Interviewer: Here are the two sequences we start from. The target is an HTH cro/C1-type domain-containing protein from Alphaproteobacteria, and the binder is a nanobody.
Target: MVAANPDPIDVHVGSRVRLRRTLLGMSQEKLGDALGLTFQQIQKYERGANRIGSSRLFKLSQILDVPVSFFFDDMPESVEFANRGMSDSPAEPFEADQLSKRETLELVRAYYRIEQPKVRKRMFELVKSIAQNED
Starting nanobody: QVQLQESGGGLVQAGGSLRLSCVASGRTEDIPVMVWFRQAPGKERKFVAAIDGTAKLYAESVKGRFTISRDNAKNTVHLQMNSLKPEDTAVYYCHSQADRSSPSYWGKGTQVTVSS

In silico complex, binder last:
């Protein structure tokens, strides 16, 4: 069997458009009218058969009353792993509560108060070395 | 024409779980999106969750507690409701809409009651 032709990201974005349009009670015909497109063109977007260009995605965000980021939210891991196949290695997980700690904010502020980039790099490497403490 | 039938409602204590089902019949190829709404007494219907293929959307009040899923072979959508609260008490409705021209389809609803 021939593999699916649409890009998984385009399929996901299309599904998010259809989800939001449906919640608004809007038909493909009405969405098409708002964009100057036929309902068949909207169907192709929603199925991921046609890519949605950036300017049209922005117009969709306005018509559907969501931020552009909505269309990329909650992508399944299978879609993310397919696209990450170009990455050499995944980034280490970062706990969200560490970002909210007062100590983290103060550390970041102090770090960037060091005006010389070379000194900042040395401090960064020192922290990494201590954290890896193989001794 | 599409008919929707909900099931799985009932009485449950706070902290408990229920699993709702919505079976679709008729021309189901015309309804790619399935939505759960709920309506508390004297209140407007509110969105709960929706599914389109692998894409899912949840209301903030239920995110992390409810999971929507779909079995296309059986034309059935499920709503797994965990960590139920008295505020979840409502009639739950299954909803869909034809894509092209917007005929709406609603089930008759299933009552969920969460006692404290």
């Amino acid at each position: 069997m021939v593999a699916a032709n649409p890009d998984p990201i385009d399929v996901h974005v299309g599904s998010r458009v259809r989800l939001r349009r449906t919640l608004l009670g809007m038909s493909q015909e009405k969405l098409g009218d708002a964009l100057g497109l036929t309902f068949q063109q909207i169907q192709k977007y929603e199925r991921g058969a046609n890519r949605i260009g950036s300017s049209r995605l922005f117009k969709l965000s306005q018509i559907l009353d969501v931020p552009v980021s909505f269309f990329f939210d909650d992508m399944p891991e299978s879609v993310e792993f397919a696209n990450r196949g170009m990455s050499d290695s995944p980034a280490e997980p970062f706990e969200a509560d560490q970002l909210s700690k007062r100590e983290t904010l103060e550390l970041v502020r102090a770090y960037y108060r060091i005006e010389q980039p070379k000194v900042r790099k040395r401090m960064f490497e020192l922290v990494k070395s201590i954290a890896q403490n193989e001794d | 024409q599409v008919q929707l039938q909900e099931s799985g409602g009932g009485l449950v204590q706070a902290g408990g779980s229920l699993r709702l089902s919505c079976v679709a019949s008729g021309r189901t190829e015309d309804i790619p999106v399935m939505v759960w709404f709920r309506q508390a007494p004297g209140k407007e219907r509110k969105f709960v969750a929706a599914i389109d293929g692998t894409a899912k959307l949840y209301a903030e009040s239920v995110k992390g507690r409810f999971t929507i899923s779909r079995d296309n072979a059986k034309n059935t959508v499920h709503l797994q409701m965990n960590s139920l609260k008295p505020e979840d008490t409502a009639v739950y409705y299954c909803h869909s809409q034809a894509d092209r021209s917007s005929p709406s389809y609603w089930g008759k609803g299933t009552q969920v009651t969460v006692s404290s």
Which part of the target does the nanobody face?

Designer: Mostly a helical surface, including Ser15, Arg18, Leu19, Arg21, Thr22, Leu23 and Glu29, plus a loop at Gly25, Met26 and Ser27. It mixes positive charge, a greasy patch around Leu19 and Leu23, and acidic Glu29. Numbers simply count along each chain as shown. In the starting nanobody, Val33 and Val35 in CDR1 and framework Phe47 cover the greasy patch. Asp52 in CDR2 forms a salt bridge with the target's Arg18, and Asp99 in CDR3 forms salt bridges with Arg18 and Arg21. Arg100, also in CDR3, reaches Glu29 and Phe39.

Interviewer: How are the changes judged?

Designer: By computation alone: a structure prediction model supplies the complexes and rates how well each interface holds together, and nothing is measured at the bench. Each step is compared with the baseline, the best design so far.

Interviewer: Step 1 pairs valine 35 to leucine, in CDR1, with arginine 100 to lysine, in CDR3. What happens?

Designer: The pair is predicted to be helpful, so both replacements join the baseline. Residue 35 lies against the target's Leu23 before and after, and leucine brings a larger greasy side chain to that greasy neighbor, which may help. Lysine 100 keeps the backbone hydrogen bond with Glu29 and the packing on Glu29 and Phe39, but the modelled salt bridge with Glu29 is gone. The step doesn't show which replacement deserves the credit.

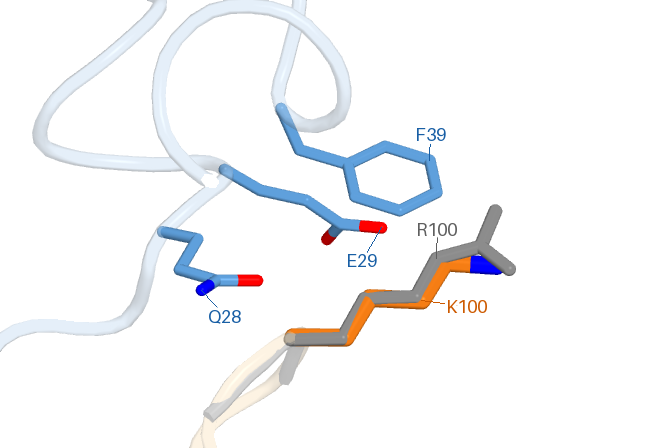
Arginine 100 to lysine, with the old side chain gray, the new one orange and the target's Gln28, Glu29 and Phe39 blue. Dashes in these pictures mark polar contacts in a single prediction; the text follows the consensus of the predictions, so the two can differ.

Interviewer: Step 2 takes leucine 35 to phenylalanine and, in CDR3, serine 102 to tyrosine. How does that pair do?

Designer: It is disfavored by the calculation, and the baseline stays put. Phenylalanine 35 touches the target's Thr22 as well as Leu23, and tyrosine 102 packs on Gly25, where serine only grazes Gly25 and Ser27. Meanwhile, the binder's Gln97 loses its hydrogen bond to the backbone of Met26, and Lys100 loses its backbone pairing with Glu29. Two bulkier side chains may disturb those neighbors, though the step can't say which one matters.

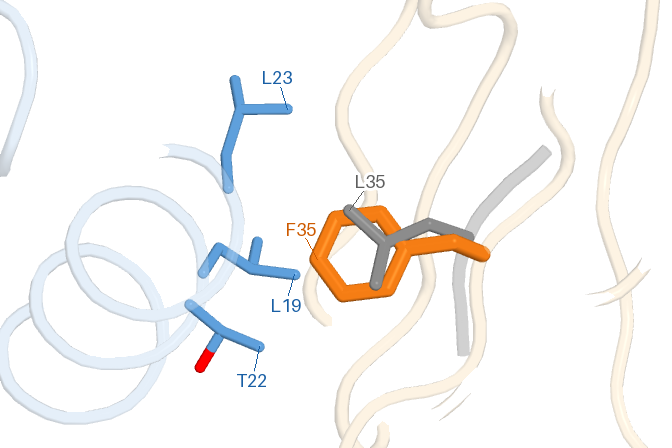
Leucine 35 to phenylalanine, beside the target's Leu19, Thr22 and Leu23.

Interviewer: Step 3 is a single replacement, serine 102 to glycine. What does removing that side chain do?

Designer: It is predicted to be helpful, and glycine 102 enters the baseline. In the starting model, serine 102 hydrogen-bonds to the backbone of the target's Ser27, but in the current baseline it makes only slight contact with Gly25 and Ser27. Glycine still grazes Ser27. So little is given up, but the contacts don't show where the gain comes from.

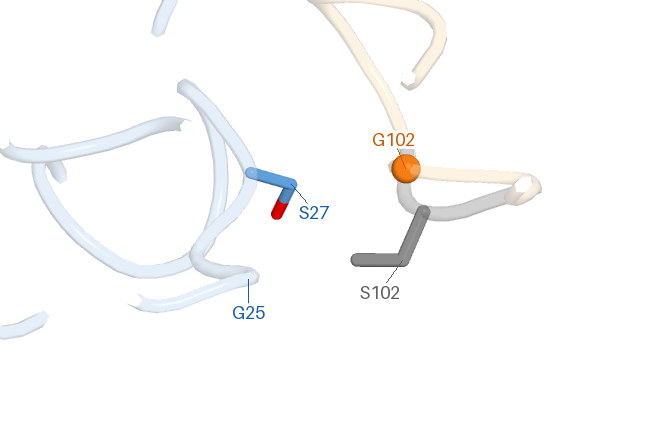
Serine 102 to glycine, near the target's Gly25 and Ser27.

Interviewer: Step 4 replaces two CDR3 residues: glutamine 97 to asparagine and aspartate 99 to asparagine. Does the interface tolerate that?

Designer: No, the pair is predicted to be strongly harmful, and neither is kept. Asparagine 97 swaps the packing on the target's Gly25 and the hydrogen bond to the backbone of Met26 for one to the backbone of Thr22. Asparagine 99 keeps its contacts with Gln28 and hydrogen-bonds to Arg21, but the salt bridges with Arg18 and Arg21 are gone. Losing a negative charge beside two arginines is a likely part of the damage, even though it also relieves a like-charge approach to Glu46. The two replacements aren't separated.

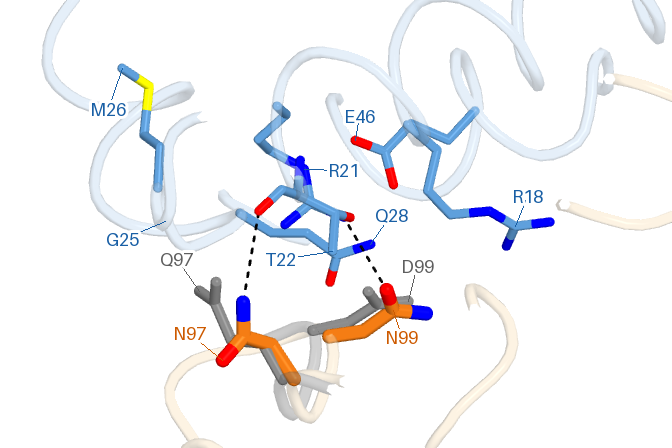
Glutamine 97 to asparagine and aspartate 99 to asparagine, with the target's Arg18, Arg21, Thr22, Gly25, Met26, Gln28 and Glu46.

Interviewer: In step 5, proline 32 to asparagine in CDR1 comes with isoleucine 51 to phenylalanine in CDR2. What is the verdict?

Designer: Together they are favored by the calculation, and both are carried forward. Their own contacts hardly move: residue 32 packs on the target's Arg18 either way, and residue 51 just brushes Leu19 either way. The visible gains are at neighbors. The binder's Phe37 now packs on Leu23, and Asp52 adds a hydrogen bond and packing at Ser15. Those gains may explain the improvement, but they can't be assigned to one replacement.

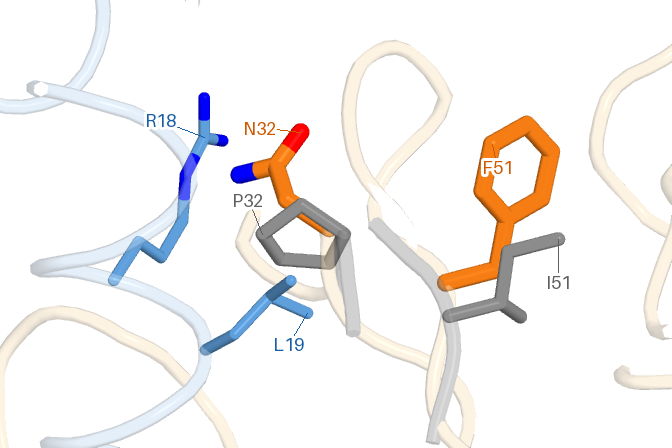
Proline 32 to asparagine and isoleucine 51 to phenylalanine, near the target's Arg18 and Leu19.

Interviewer: Step 6 puts leucine 35 back to valine and changes alanine 55, in CDR2, to serine. How does it compare?

Designer: It is predicted to be harmful, so leucine 35 and alanine 55 remain. Valine still packs on the target's Leu23, but it is smaller, and weaker filling there is a plausible cause. Serine 55 gains a hydrogen bond to Ser15, while the binder's Asp52 and Thr54 lose their packing on that same residue. Gln97 also shifts, trading its hydrogen bond at Met26 for packing on Thr22 and Met26, and His95 picks up a hydrogen bond to the backbone of Thr22. The pair alone doesn't settle the blame.

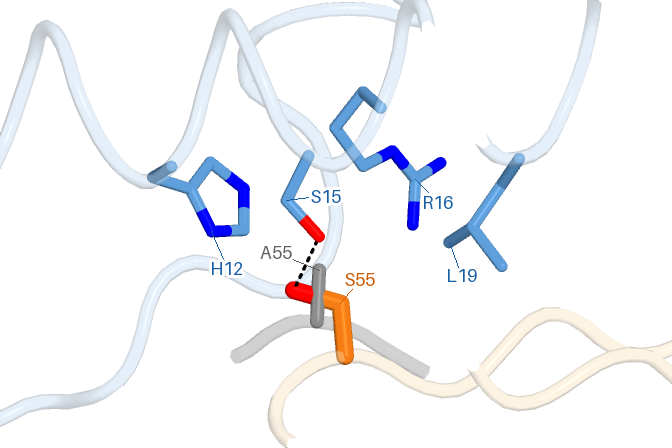
Alanine 55 to serine, near the target's His12, Ser15, Arg16 and Leu19.

Interviewer: Step 7 brings in two large aromatic residues, leucine 35 to tyrosine and lysine 100 to tryptophan. What comes of it?

Designer: The combination is strongly disfavored by the calculation, and the baseline is unchanged. Leucine 35 packs on the target's Leu23, while lysine 100 pairs its backbone with Gln28 and Glu29 and lies against Glu29 and Phe39. With the replacements, the model can't place either new residue reliably, so no new contacts can be read. Size may be the problem, since both side chains are much bulkier, but the step doesn't tell them apart.

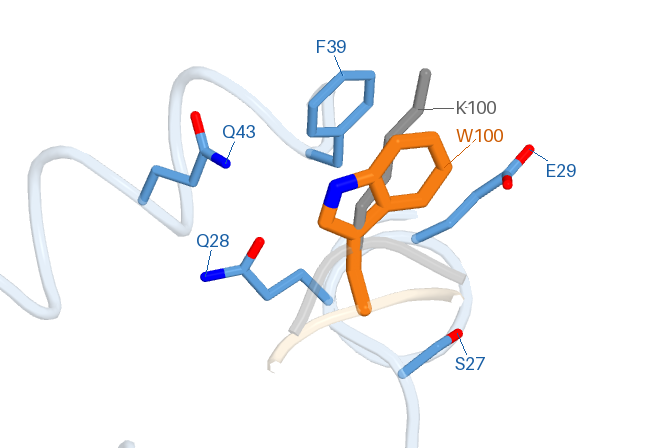
Lysine 100 to tryptophan, with the target's Ser27, Gln28, Glu29, Phe39 and Gln43.

Interviewer: Step 8 is serine 101 to alanine, in CDR3. Is that hydroxyl needed?

Designer: Apparently not: the replacement is predicted to be harmless, with no real change, and serine stays in the baseline. Serine 101 hydrogen-bonds to the target's Glu29. Alanine can't do that through its side chain and only skims Ser27 and Glu29. The hydrogen bond probably contributes little to the predicted binding.

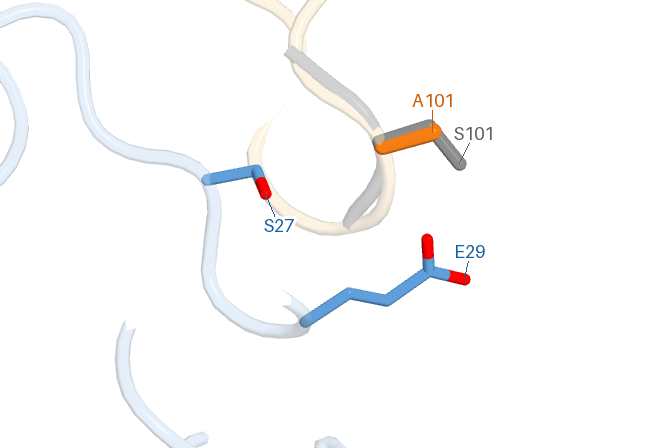
Serine 101 to alanine, near the target's Ser27 and Glu29.

Interviewer: Step 9 changes aspartate 52 in CDR2 to histidine. What follows?

Designer: This is predicted to be strongly harmful, and aspartate stays. Aspartate 52 has a salt bridge with the target's Arg18, a hydrogen bond to Ser15, and packing on Ser15, Arg18 and Leu19. Histidine carries no negative charge to offer Arg18, which probably accounts for much of the loss. The model finds no dependable position for it.

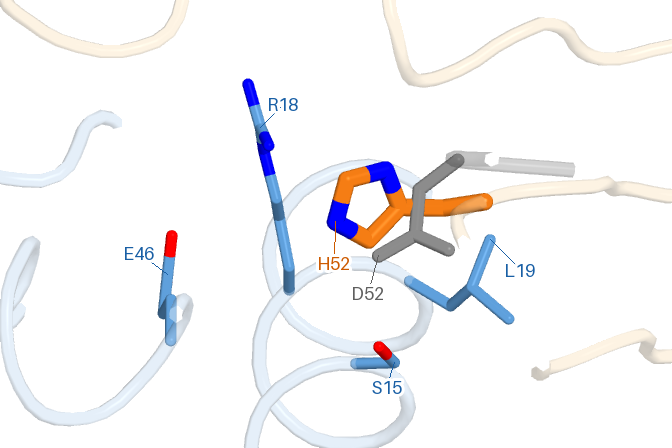
Aspartate 52 to histidine, with the target's Ser15, Arg18, Leu19 and Glu46.

Interviewer: Step 10 tries aspartate 52 to phenylalanine, together with alanine 55 to histidine. Does a greasy residue do any better at 52?

Designer: The pair is strongly disfavored by the calculation, so neither is adopted. Phenylalanine also lacks the negative charge that faces the target's Arg18, which fits the result for histidine at the same position. Alanine 55 only lightly touches His12, Ser15, Arg16 and Leu19, and the larger histidine there may add trouble of its own. Neither new side chain is placed with confidence.

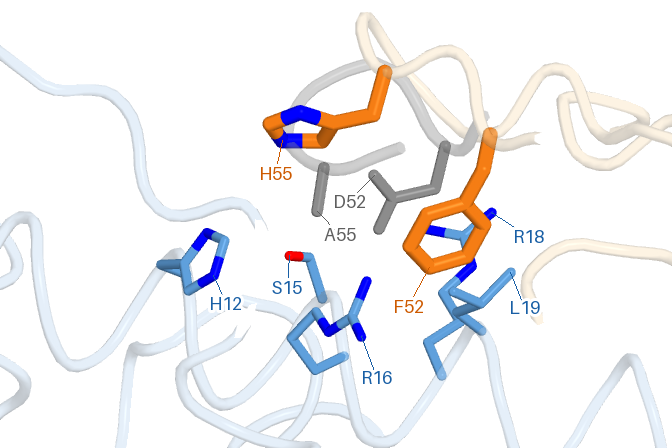
Aspartate 52 to phenylalanine and alanine 55 to histidine, with the target's His12, Ser15, Arg16, Arg18 and Leu19.

Interviewer: Step 11 returns to alanine 55 to serine, now with proline 103 to histidine in CDR3. What changes?

Designer: Overall, nothing much: the pair is predicted to be harmless, and the baseline stands. Serine 55 hydrogen-bonds to the target's Ser15 through both its side chain and its backbone. Against that, the binder's Asp52 loses packing on Ser15, Lys56 its backbone hydrogen bond to Arg16, and Lys63 its salt bridge with Asp74, while Gln97 gains packing on Thr22. Gains and losses may roughly cancel. Residue 103 has no lasting contact with the target in either form.

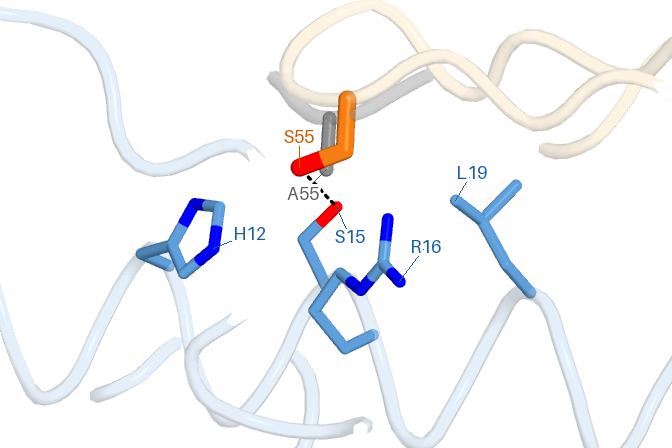
Alanine 55 to serine, with the target's His12, Ser15, Arg16 and Leu19 shown.

Interviewer: Step 12 is asparagine 32 to aspartate, which puts a negative charge near the target's Arg18. How does it fare?

Designer: It is predicted to be strongly harmful, and asparagine 32 stays. Aspartate does form a salt bridge with Arg18, where asparagine merely packs on it. Elsewhere, the binder's Val33 loses contact with Leu19, Asp52 loses packing on Ser15, and Ser101 loses its hydrogen bond to Glu29, while Gln97 gains packing on Thr22. These shifts don't readily explain so large a drop. An added charge pair is evidently no guarantee of a better prediction.

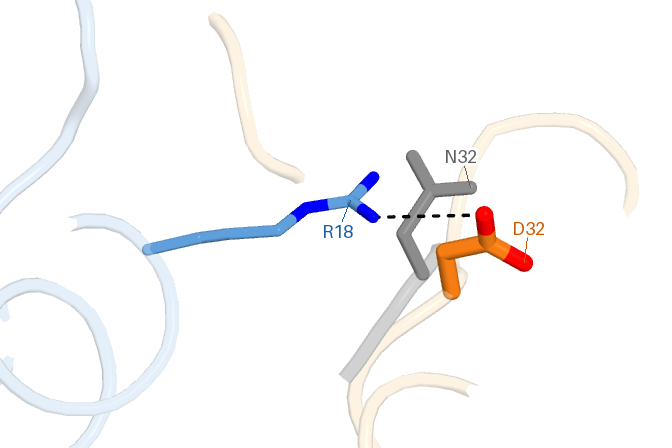
Asparagine 32 to aspartate, beside the target's Arg18.

Interviewer: Step 13 takes serine 101 to threonine, which keeps a hydroxyl but adds bulk. Any effect?

Designer: None to speak of; the calculation neither favors nor disfavors it, and serine remains. Threonine drops the hydrogen bond to the target's Glu29 and makes only fleeting contact with Ser27 and Glu29. The binder's Phe37 also loses its packing on Leu23. As with alanine, the serine's hydrogen bond looks dispensable.

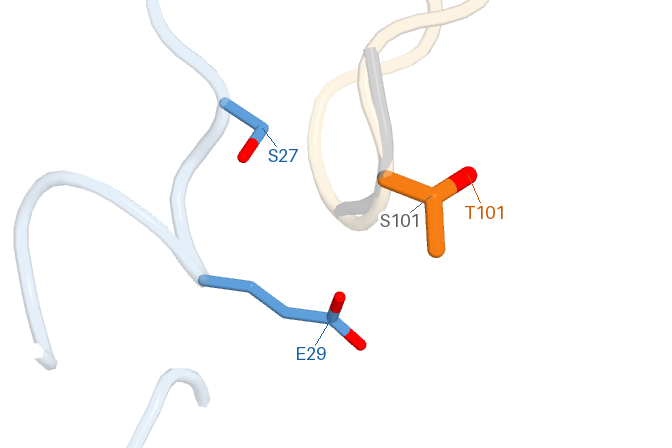
Serine 101 to threonine, near the target's Ser27 and Glu29.

Interviewer: Step 14 puts a greasy side chain at the same place, serine 101 to leucine. And the result?

Designer: Predicted to be harmless, again with no clear difference, so the baseline keeps serine. Leucine packs on the target's Glu29 instead of hydrogen-bonding to it, while the binder's Lys100 loses its own packing there. One contact may simply stand in for another.

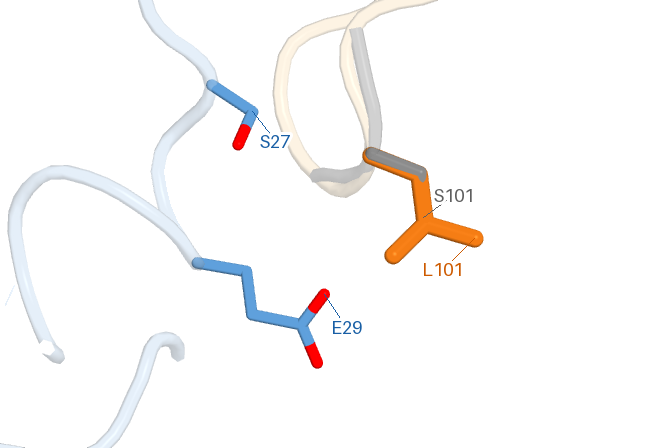
Serine 101 to leucine, with the target's Ser27 and Glu29.

Interviewer: Step 15 changes phenylalanine 51 to histidine. What does the swap do?

Designer: It is predicted to be harmless, leaving the baseline as it is. Both side chains only brush the target's Leu19. With so little contact at stake, a change from greasy to more polar probably has little to act on.

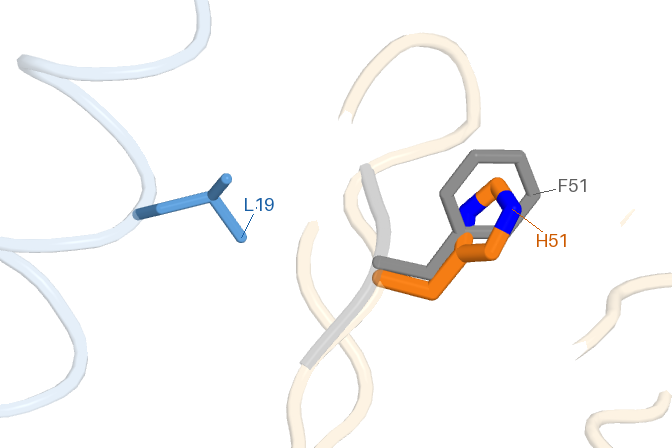
Phenylalanine 51 to histidine, near the target's Leu19.

Interviewer: Step 16 combines alanine 55 to serine with alanine 98 to aspartate, in CDR3. Where does that land?

Designer: Level with the baseline: the pair is predicted to be harmless and isn't carried forward. Serine 55 again hydrogen-bonds to the target's Ser15 through side chain and backbone, but the binder's Asp52 loses packing on Ser15 and Ser101 its hydrogen bond to Glu29. That looks like another trade. Residue 98 has no steady contact with the target before or after.

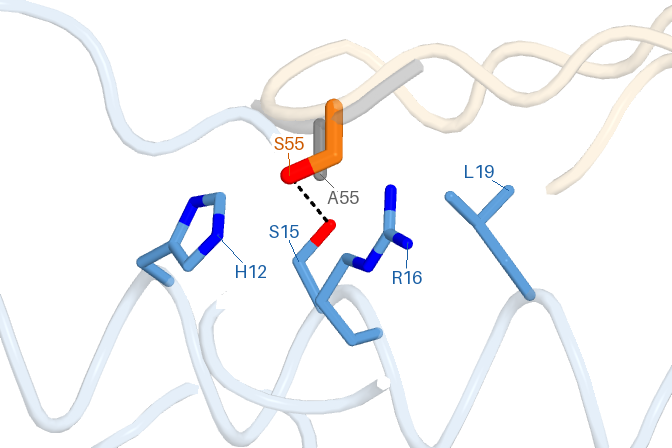
Alanine 55 to serine, alongside the target's His12, Ser15, Arg16 and Leu19.

Interviewer: Which design is the overall best, then?

Designer: The baseline set at step 5. It differs from the start by asparagine 32, leucine 35, phenylalanine 51, lysine 100 and glycine 102, and the calculation favors it strongly over the starting nanobody.
Final nanobody: QVQLQESGGGLVQAGGSLRLSCVASGRTEDINVMLWFRQAPGKERKFVAAFDGTAKLYAESVKGRFTISRDNAKNTVHLQMNSLKPEDTAVYYCHSQADKSGPSYWGKGTQVTVSS

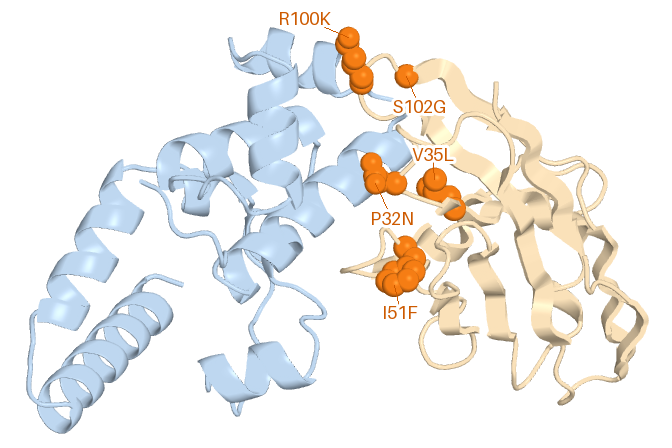
The whole final complex, with the target pale blue, the binder pale orange and the side chains that differ from the start shown as orange spheres.

Interviewer: What does this target want from a binder?

Designer: The predictions favor negative charge facing the target's arginines. Aspartate 52 is the clearest case, since histidine alone there is strongly disfavored. Aspartate 99 probably matters for the same reason, though it was only changed together with glutamine 97. Placement counts too: aspartate at 32 is strongly disfavored despite its salt bridge with Arg18, so asparagine is the better choice there.

Against the target's Leu23, the predictions favor a mid-sized greasy side chain at 35. Leucine does best, while valine, phenylalanine and tyrosine all appear in disfavored pairs, so their individual effects remain uncertain. In CDR3, lysine 100 sits in the best design, and tryptophan there belongs to a strongly disfavored pair. Glycine is favored at 102, whereas tyrosine was tried only in a disfavored pair.

Other positions are forgiving. Residue 101 accepts alanine, threonine or leucine without a predicted penalty, and 51 accepts histidine. Serine at 55 brings no predicted gain, despite its extra hydrogen bonds. So the things to avoid are losing the negative charge at 52, adding one at 32, and, more tentatively, crowding 35, 100 or 102 with large aromatic residues. A new contact is worth having only if the neighbors keep theirs, and even then the prediction may not improve.